How does a small protein get a grip on a surface made of strands and loops, where aromatic rings sit among charged side chains and exposed backbone? It has to cover the greasy parts while offering the polar groups something in exchange for the water they lose. That was the problem posed by a site on a helix-turn-helix protein from Clostridioides.

The target sequence: MDLIKQIISKKNEMNLSRVKFARYIGVSIRTIERLENGERVASKTLKKIVESLDLDVDYHEYADIQVKKIQFLSWNGGKSTRVYIYEEWIEYLRISKEYPQVDLFFYEDEIWIKKHREKYIEDINLIDKTTKTIFFSNTLKLTIPINWLRELNISEKEPYVSLNLCKDKIILKKTEKILK

The starting minibinder: MRIRFEVEGREQEVHVELSDAGYAEAQYVDDGNVIPVRIELDPKKRVYAVQVLLPSGRAVYVEVPVADAQ

Predicted complex (target, then binder):
Amino acid sequence: MDLIKQIISKKNEMNLSRVKFARYIGVSIRTIERLENGERVASKTLKKIVESLDLDVDYHEYADIQVKKIQFLSWNGGKSTRVYIYEEWIEYLRISKEYPQVDLFFYEDEIWIKKHREKYIEDINLIDKTTKTIFFSNTLKLTIPINWLRELNISEKEPYVSLNLCKDKIILKKTEKILK
Amino acid sequence: MRIRFEVEGREQEVHVELSDAGYAEAQYVDDGNVIPVRIELDPKKRVYAVQVLLPSGRAVYVEVPVADAQ
């Protein structure tokens, strides 16, 4: 049973209205509406719901896709393309501030971001691989190779990407701006 | 501008011009190694946040007051 179905099943077992169920968990009634309609719910909110209902699931496998805008930066001496990443996700992947390396794997229509390791199993579908460093400042940023972004048709005019946290990686894909 | 900072007991200096977003990348040479440095302005703390990427793969973090940079 998927996580959303488990949450709704729990609400039905408790025989609670949307209002009372939202109050019990400590989330907005709109959050419950989103769950029931199959709409996106943020991973932070899913964590709260899972903990409040004492569900034995890894909520990160059910987390929403985060939509981010690629930053196209220029300074004297260079250009950089980077994306903000949630600190919570980097902690989940066991990547530390002191050793902030990640491996980037380029596939046909997506980029995988994984904890840096010396060896990975060869994959016939892999187009390219590189090692990058997360910049830990007041936010967390990761430089993405600009040529990979171009291959994905990501540009200043269409700069939006989705980030999806999985068990051992973050998947980056081209997406459209979030609508209402 | 010049930003000075200490890494493992040794003073280092980089010359940079920050982007409009308050970001730059730089490097310095230490014992034959090119050491990458990333710098970003934190306007609330009034510091430059500096990340230094050592050859070992370890990162060192230093904050340099805006008042000390010129």
């Amino acid at each position: 049973m998927d996580l959303i179905k488990q949450i709704i099943s729990k609400k039905n077992e408790m025989n609670l209205s949307r209002v009372k169920f939202a109050r019990y968990i400590g989330v907005s009634i709109r959050t419950i509406e989103r769950l029931e309609n199959g709409e996106r719910v943020a991973s932070k909110t899913l964590k709260k719901i899972v903990e409040s209902l004492d569900l034995d699931v890894d909520y990160h496998e059910y987390a929403d896709i985060q939509v981010k805008k690629i930053q196209f930066l220029s300074w004297n001496g260079g250009k950089s393309t980077r994306v903000y990443i949630y600190e919570e996700w980097i902690e989940y992947l066991r990547i530390s501030k002191e050793y902030p390396q990640v491996d980037l794997f380029f596939y046909e229509d997506e980029i995988w971001i994984k904890k840096h390791r010396e060896k990975y199993i060869e994959d016939i579908n892999l187009i390219d691989k590189t090692t990058k460093t997360i910049f830990f400042s007041n936010t967390l940023k990761l430089t993405i190779p600009i040529n990979w972004l171009r291959e994905l048709n990501i540009s200043e005019k269409e700069p939006y990407v989705s980030l999806n946290l999985c068990k051992d990686k973050i998947i980056l894909k081209k997406t459209e701006k979030i609508l209402k | 501008m010049r930003i000075r900072f200490e890494v493992e007991g040794r003073e280092q200096e980089v010359h940079v011009e920050l982007s409009d977003a308050g970001y730059a990348e730089a490097q310095y040479v230490d014992d034959g190694n090119v050491i990458p440095v990333r710098i970003e302005l934190d306007p609330k703390k009034r510091v430059y946040a500096v990340q230094v990427l050592l050859p070992s793969g370890r990162a060192v973090y230093v904050e340099v007051p805006v008042a000390d940079a010129q």

All structures and outcomes here were computed, and none was measured. Each trial altered the best design so far, called the parent. The binder ended at residue 70, so every higher number below belongs to the target.

## Trial 1

R38E and A49F together were predicted to improve binding. In the binder's fourth strand, R38 had touched T133 and F135 and hydrogen-bonded to the T133 backbone; glutamate kept only F135. In the fifth strand, A49 had just grazed the target, whereas phenylalanine reached N138. New hydrogen bonds also joined D42 to N138 and Q51 to the F136 backbone. The ring plausibly filled unused space, though neither substitution was tested alone. This design became the parent.

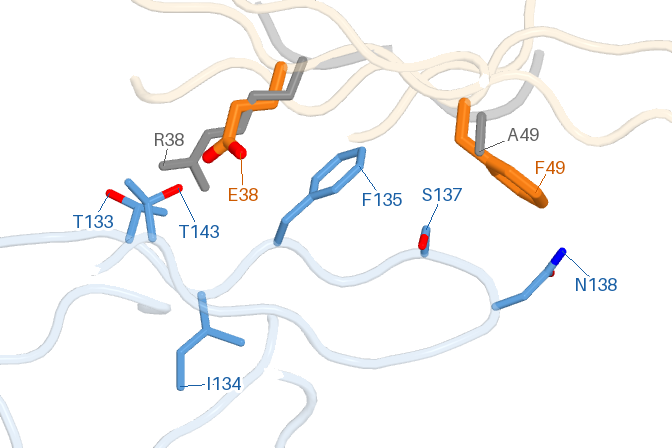
R38E and A49F near T133, F135 and N138, with old side chains gray, new ones orange and target residues blue. Throughout, dashed lines are the polar contacts of just the one model drawn; only those that persist from model to model count as bonds in the text.

## Trial 2

With E17D and E25Q, predicted binding was essentially unchanged. The shorter loop residue D17 added a hydrogen bond to N76. In the third strand, Q25 still lay against W75 but lacked the backbone hydrogen bond E25 had made, and Q51 lost its bond to F136. Gains and losses may have cancelled. The parent stayed.

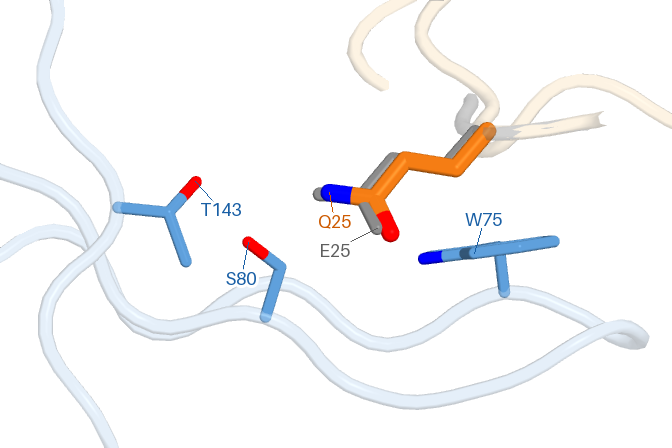
E25Q beside the target's W75, S80 and T143.

## Trial 3

E17D returned, now with D42N and K45R, and the modelled interaction got stronger. Residue 17 touched N76 as before, N42 gave up aspartate's hydrogen bond to N138, and loop position 45 had no lasting contact either way. These contacts did not explain the gain. All three substitutions were carried forward.

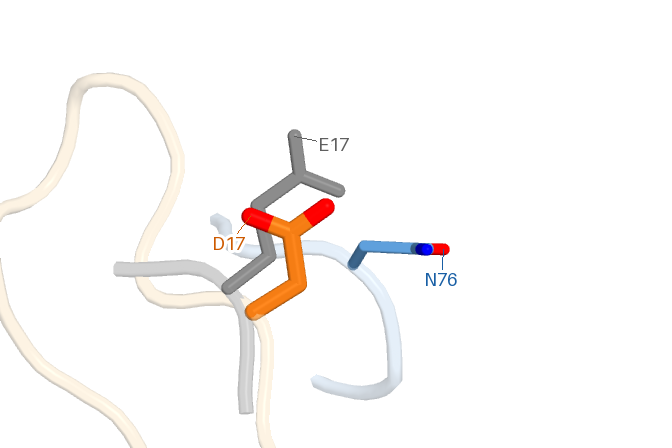
E17D beside the target's N76.

## Trial 4

The pairing of A21I and E38N was expected to reduce affinity. Loop residue A21 had only brushed S74 and W75; isoleucine settled against L73. N38 retained F135. However, A24 and E25 left W75, and Q51 lost its bond to F136. Although D17 and S19 gained contacts with W75, the bulkier loop may have displaced the neighbouring strand. Both were discarded.

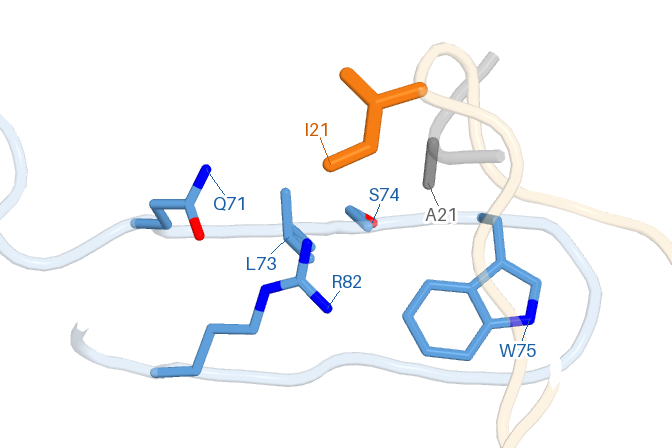
A21I among the target's L73, S74 and W75.

## Trial 5

Y23F with E40K brought a large predicted loss, and the binder could no longer be placed reliably. In the parent, third-strand Y23 had rested against L73, W75, R82 and F135. Fourth-strand E40 had formed salt bridges with R82 and K141 and a hydrogen bond with S137. Lysine would put a positive charge among positive charges, a likely cause, although the missing tyrosine hydroxyl could also have mattered. The parent was retained.

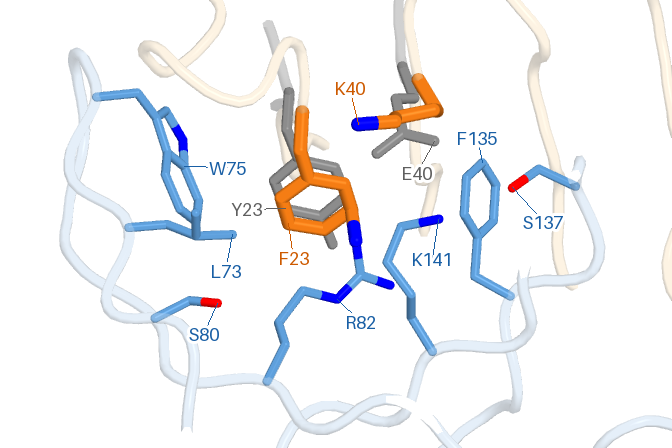
Y23F and E40K with the target's W75, R82, F135 and K141.

## Trial 6

E25F and Q51Y were predicted to impair binding severely, again leaving no dependable model of the complex. E25 had leaned on W75, while fifth-strand Q51 had touched F135 and hydrogen-bonded to the backbone of I134 and F136. Tyrosine could hardly reproduce that amide's bonds, and either new ring might have crowded the interface. Neither was kept.

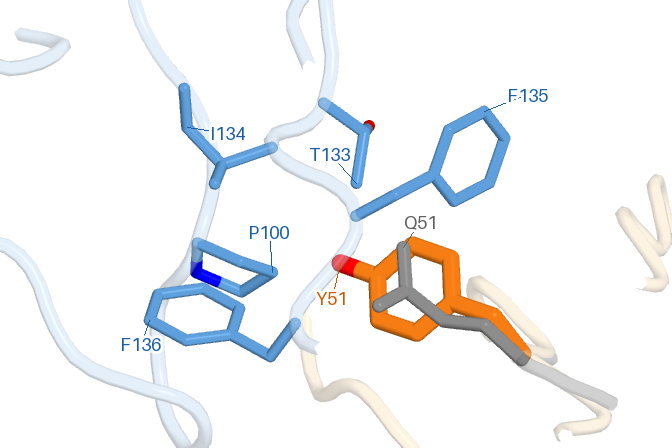
Q51Y near the target's I134, F135 and F136.

## Trial 7

The modelled interaction got weaker with E25L and F49D. Leucine preserved the contact with W75. In the current parent, F49 lay across F135, F136 and S137, but aspartate reached only S137, and Q51's bond to F136 disappeared. A small charged group was probably a poor cover for this aromatic stretch. The parent stood.

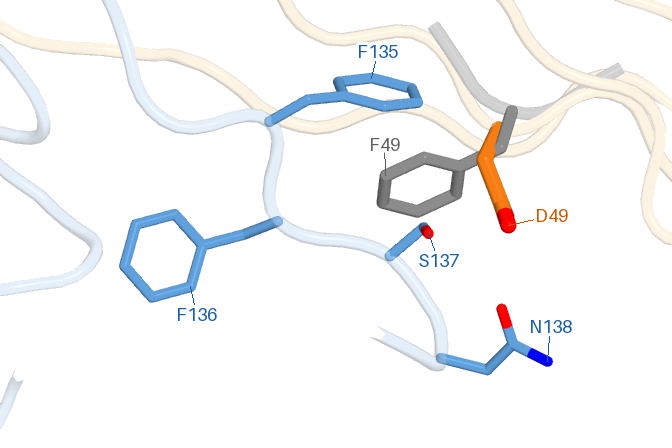
F49D against the target's F135, F136 and S137.

## Trial 8

I35V and E38M yielded a predicted gain. Position 35, in the fourth strand, had no persistent target contact with either side chain. Methionine kept glutamate's contact with F135 and added T133, while S19 came to rest on W75. A long, flexible, uncharged side chain plausibly suited the threonine methyl and phenyl ring, though V35 might have helped indirectly. This became the new parent.

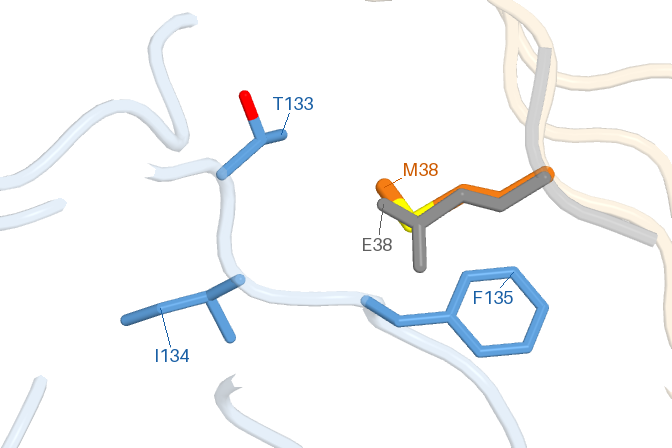
E38M beside the target's T133, I134 and F135.

## Trial 9

M38V plus G57Q was expected to reduce affinity sharply. The shorter valine lost T133. In the sixth strand, G57 had skimmed E98 through Q101; glutamine pressed against Q101. Meanwhile Y23 left F135, L53 left P100, and Q51 lost its bond to F136. Perhaps a side chain at 57 pushed the surfaces apart, or valine lacked the necessary reach. Both were dropped.

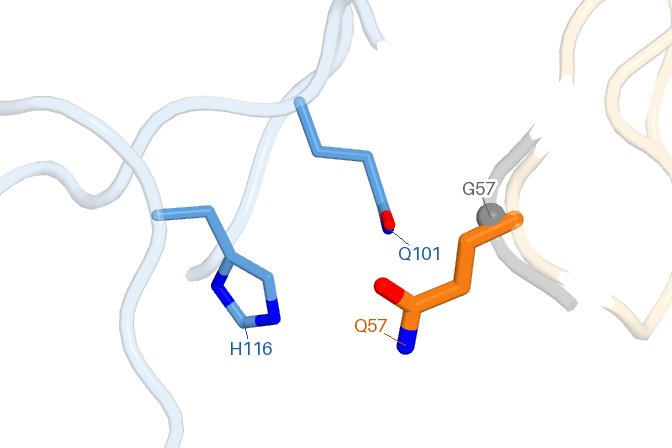
G57Q near the target's Q101 and H116.

## Trial 10

Combining A21T, E40R and Y61F was predicted to be very harmful. T21 hardly met the target. Arginine at 40 stayed on F135 but lost the S137 hydrogen bond and set a like charge beside K141, where a salt bridge had been. Sixth-strand F61 kept K97 and F136 but, lacking a hydroxyl, lost the bond to the K97 backbone. D17 and S19 also lost their bonds to N76. Charge repulsion would fit both this result and E40K, though it was never isolated. The parent carried on.

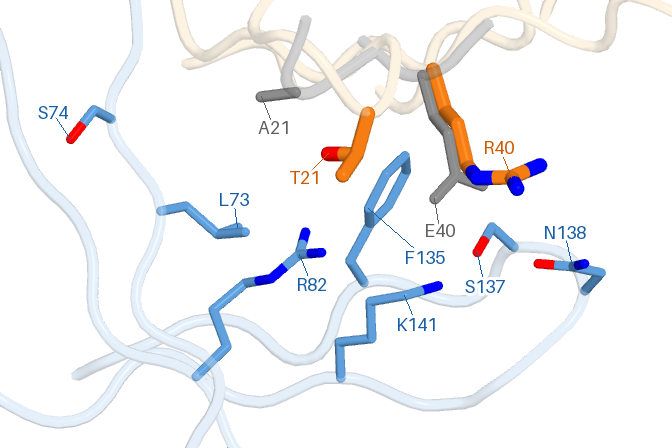
E40R and A21T with the target's L73, R82, S137 and K141.

## Trial 11

A large predicted loss followed M38N and I39W. Asparagine held F135 but not T133, and the neighbouring tryptophan only grazed F135, as isoleucine had. Farther away, D17 left N76 and S19 left W75. Lost reach at 38 may have contributed, or the large ring may have disturbed the binder's own packing. Neither was adopted.

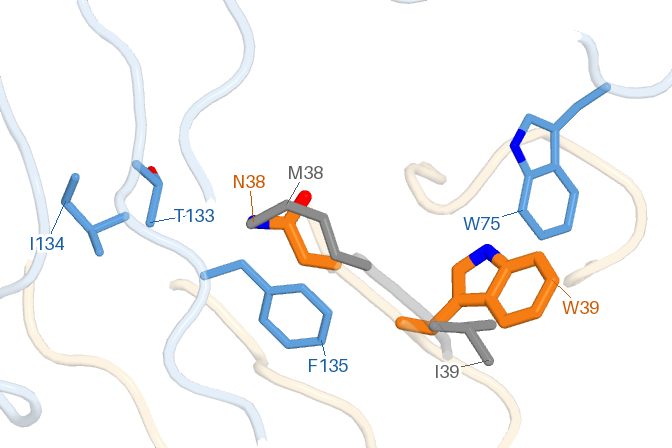
M38N and I39W near the target's W75, T133 and F135.

## Trial 12

S19N and F49L made the modelled interaction much weaker. Loop residue N19 still touched W75 but lacked serine's hydrogen bond to the N76 backbone, and D17 also lost N76. Leucine at 49 kept only S137, suggesting that a nonpolar side chain alone could not replace the flat ring. With two regions disturbed, the blame could not be divided. The parent remained.

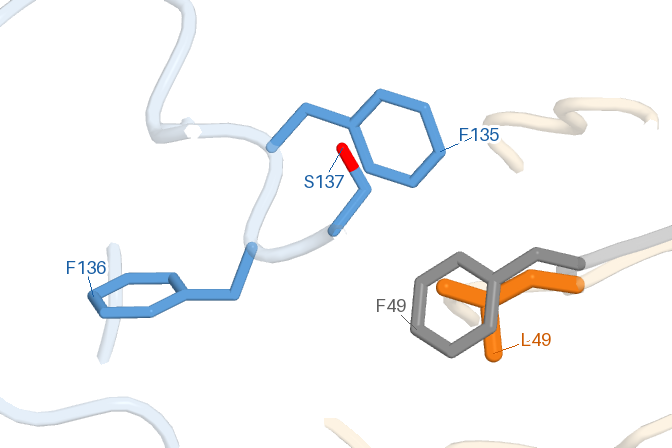
F49L beside the target's F135, F136 and S137.

## Trial 13

V29R together with F49A was predicted to impair binding. Third-strand position 29 made no sustained contact before or after. Alanine at 49 surrendered F136 and S137 and scarcely reached F135, making the missing ring the likelier explanation. Both were set aside.

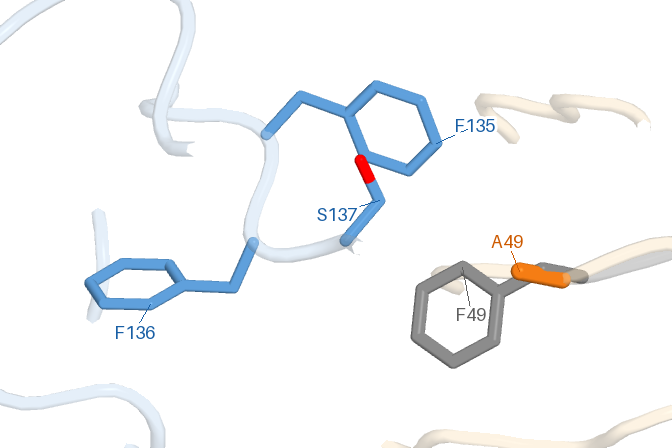
F49A with the target's F135, F136 and S137.

## Trial 14

For Y23L and R58I, the result was a steep predicted loss. Leucine at 23 kept L73 and F135 but traded W75 for R82 and K141. Sixth-strand I58 touched Y99, as arginine had. E25 gained a salt bridge with R82, yet A24 left W75 and both D17 and S19 lost their bonds to N76. Tyrosine may have been holding that side of the interface in position. The parent was unchanged.

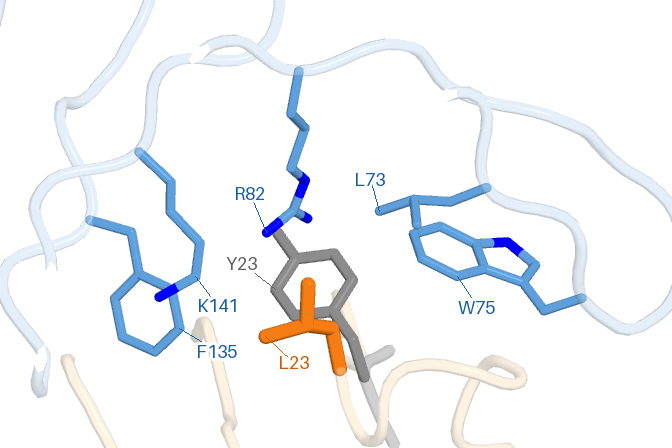
Y23L among the target's L73, W75, R82 and F135.

## Trial 15

F49Y and L53A were expected to reduce affinity. Tyrosine shifted from F135 and F136 toward N138, keeping S137, perhaps because its hydroxyl preferred polar surroundings. In the fifth strand, alanine lost leucine's contacts with P100 and Q101. R58's new contact with E98 apparently did not compensate, and neither substitution was retained.

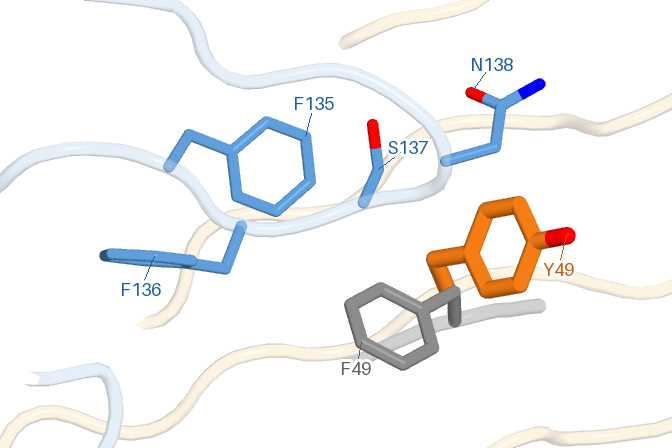
F49Y beside the target's F135, F136, S137 and N138.

## What the predictions favor

The best design came from trial 8 and differed from the start by E17D, I35V, R38M, D42N, K45R and A49F. Its predicted binding was far better, and its interface was modelled with confidence.

The final sequence: MRIRFEVEGREQEVHVDLSDAGYAEAQYVDDGNVVPVMIELNPKRRVYFVQVLLPSGRAVYVEVPVADAQ

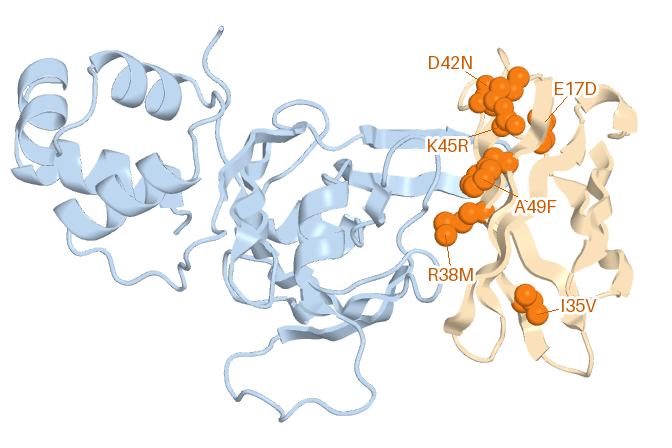
The whole final complex, with the target pale blue, the binder pale orange and side chains that differ from the start as orange spheres.

Substitutions always came in groups, so each positional preference is an inference. The predictions favored surrounding the target's F135 with the binder's tyrosine at 23, methionine at 38 and phenylalanine at 49. Alongside these, they favored glutamate at 40, facing K141 and S137, and glutamine at 51, bonding to the target's backbone.

On one flank, D17 and a small hydroxyl-bearing S19 held N76, while residues 23 to 25 covered W75. On the other, leucine at 53 covered P100 and Q101, A59 paired backbone to backbone with E98, and tyrosine at 61 bonded to the K97 backbone.

The predictions argued against positive charge at 40, short side chains at 38, replacing F49 or Y23, trimming L53, and adding bulk at 21, 39, 51 or 57. Above all, they favored nonpolar cover around F135 that left the neighbouring hydrogen bonds and charge pairing intact.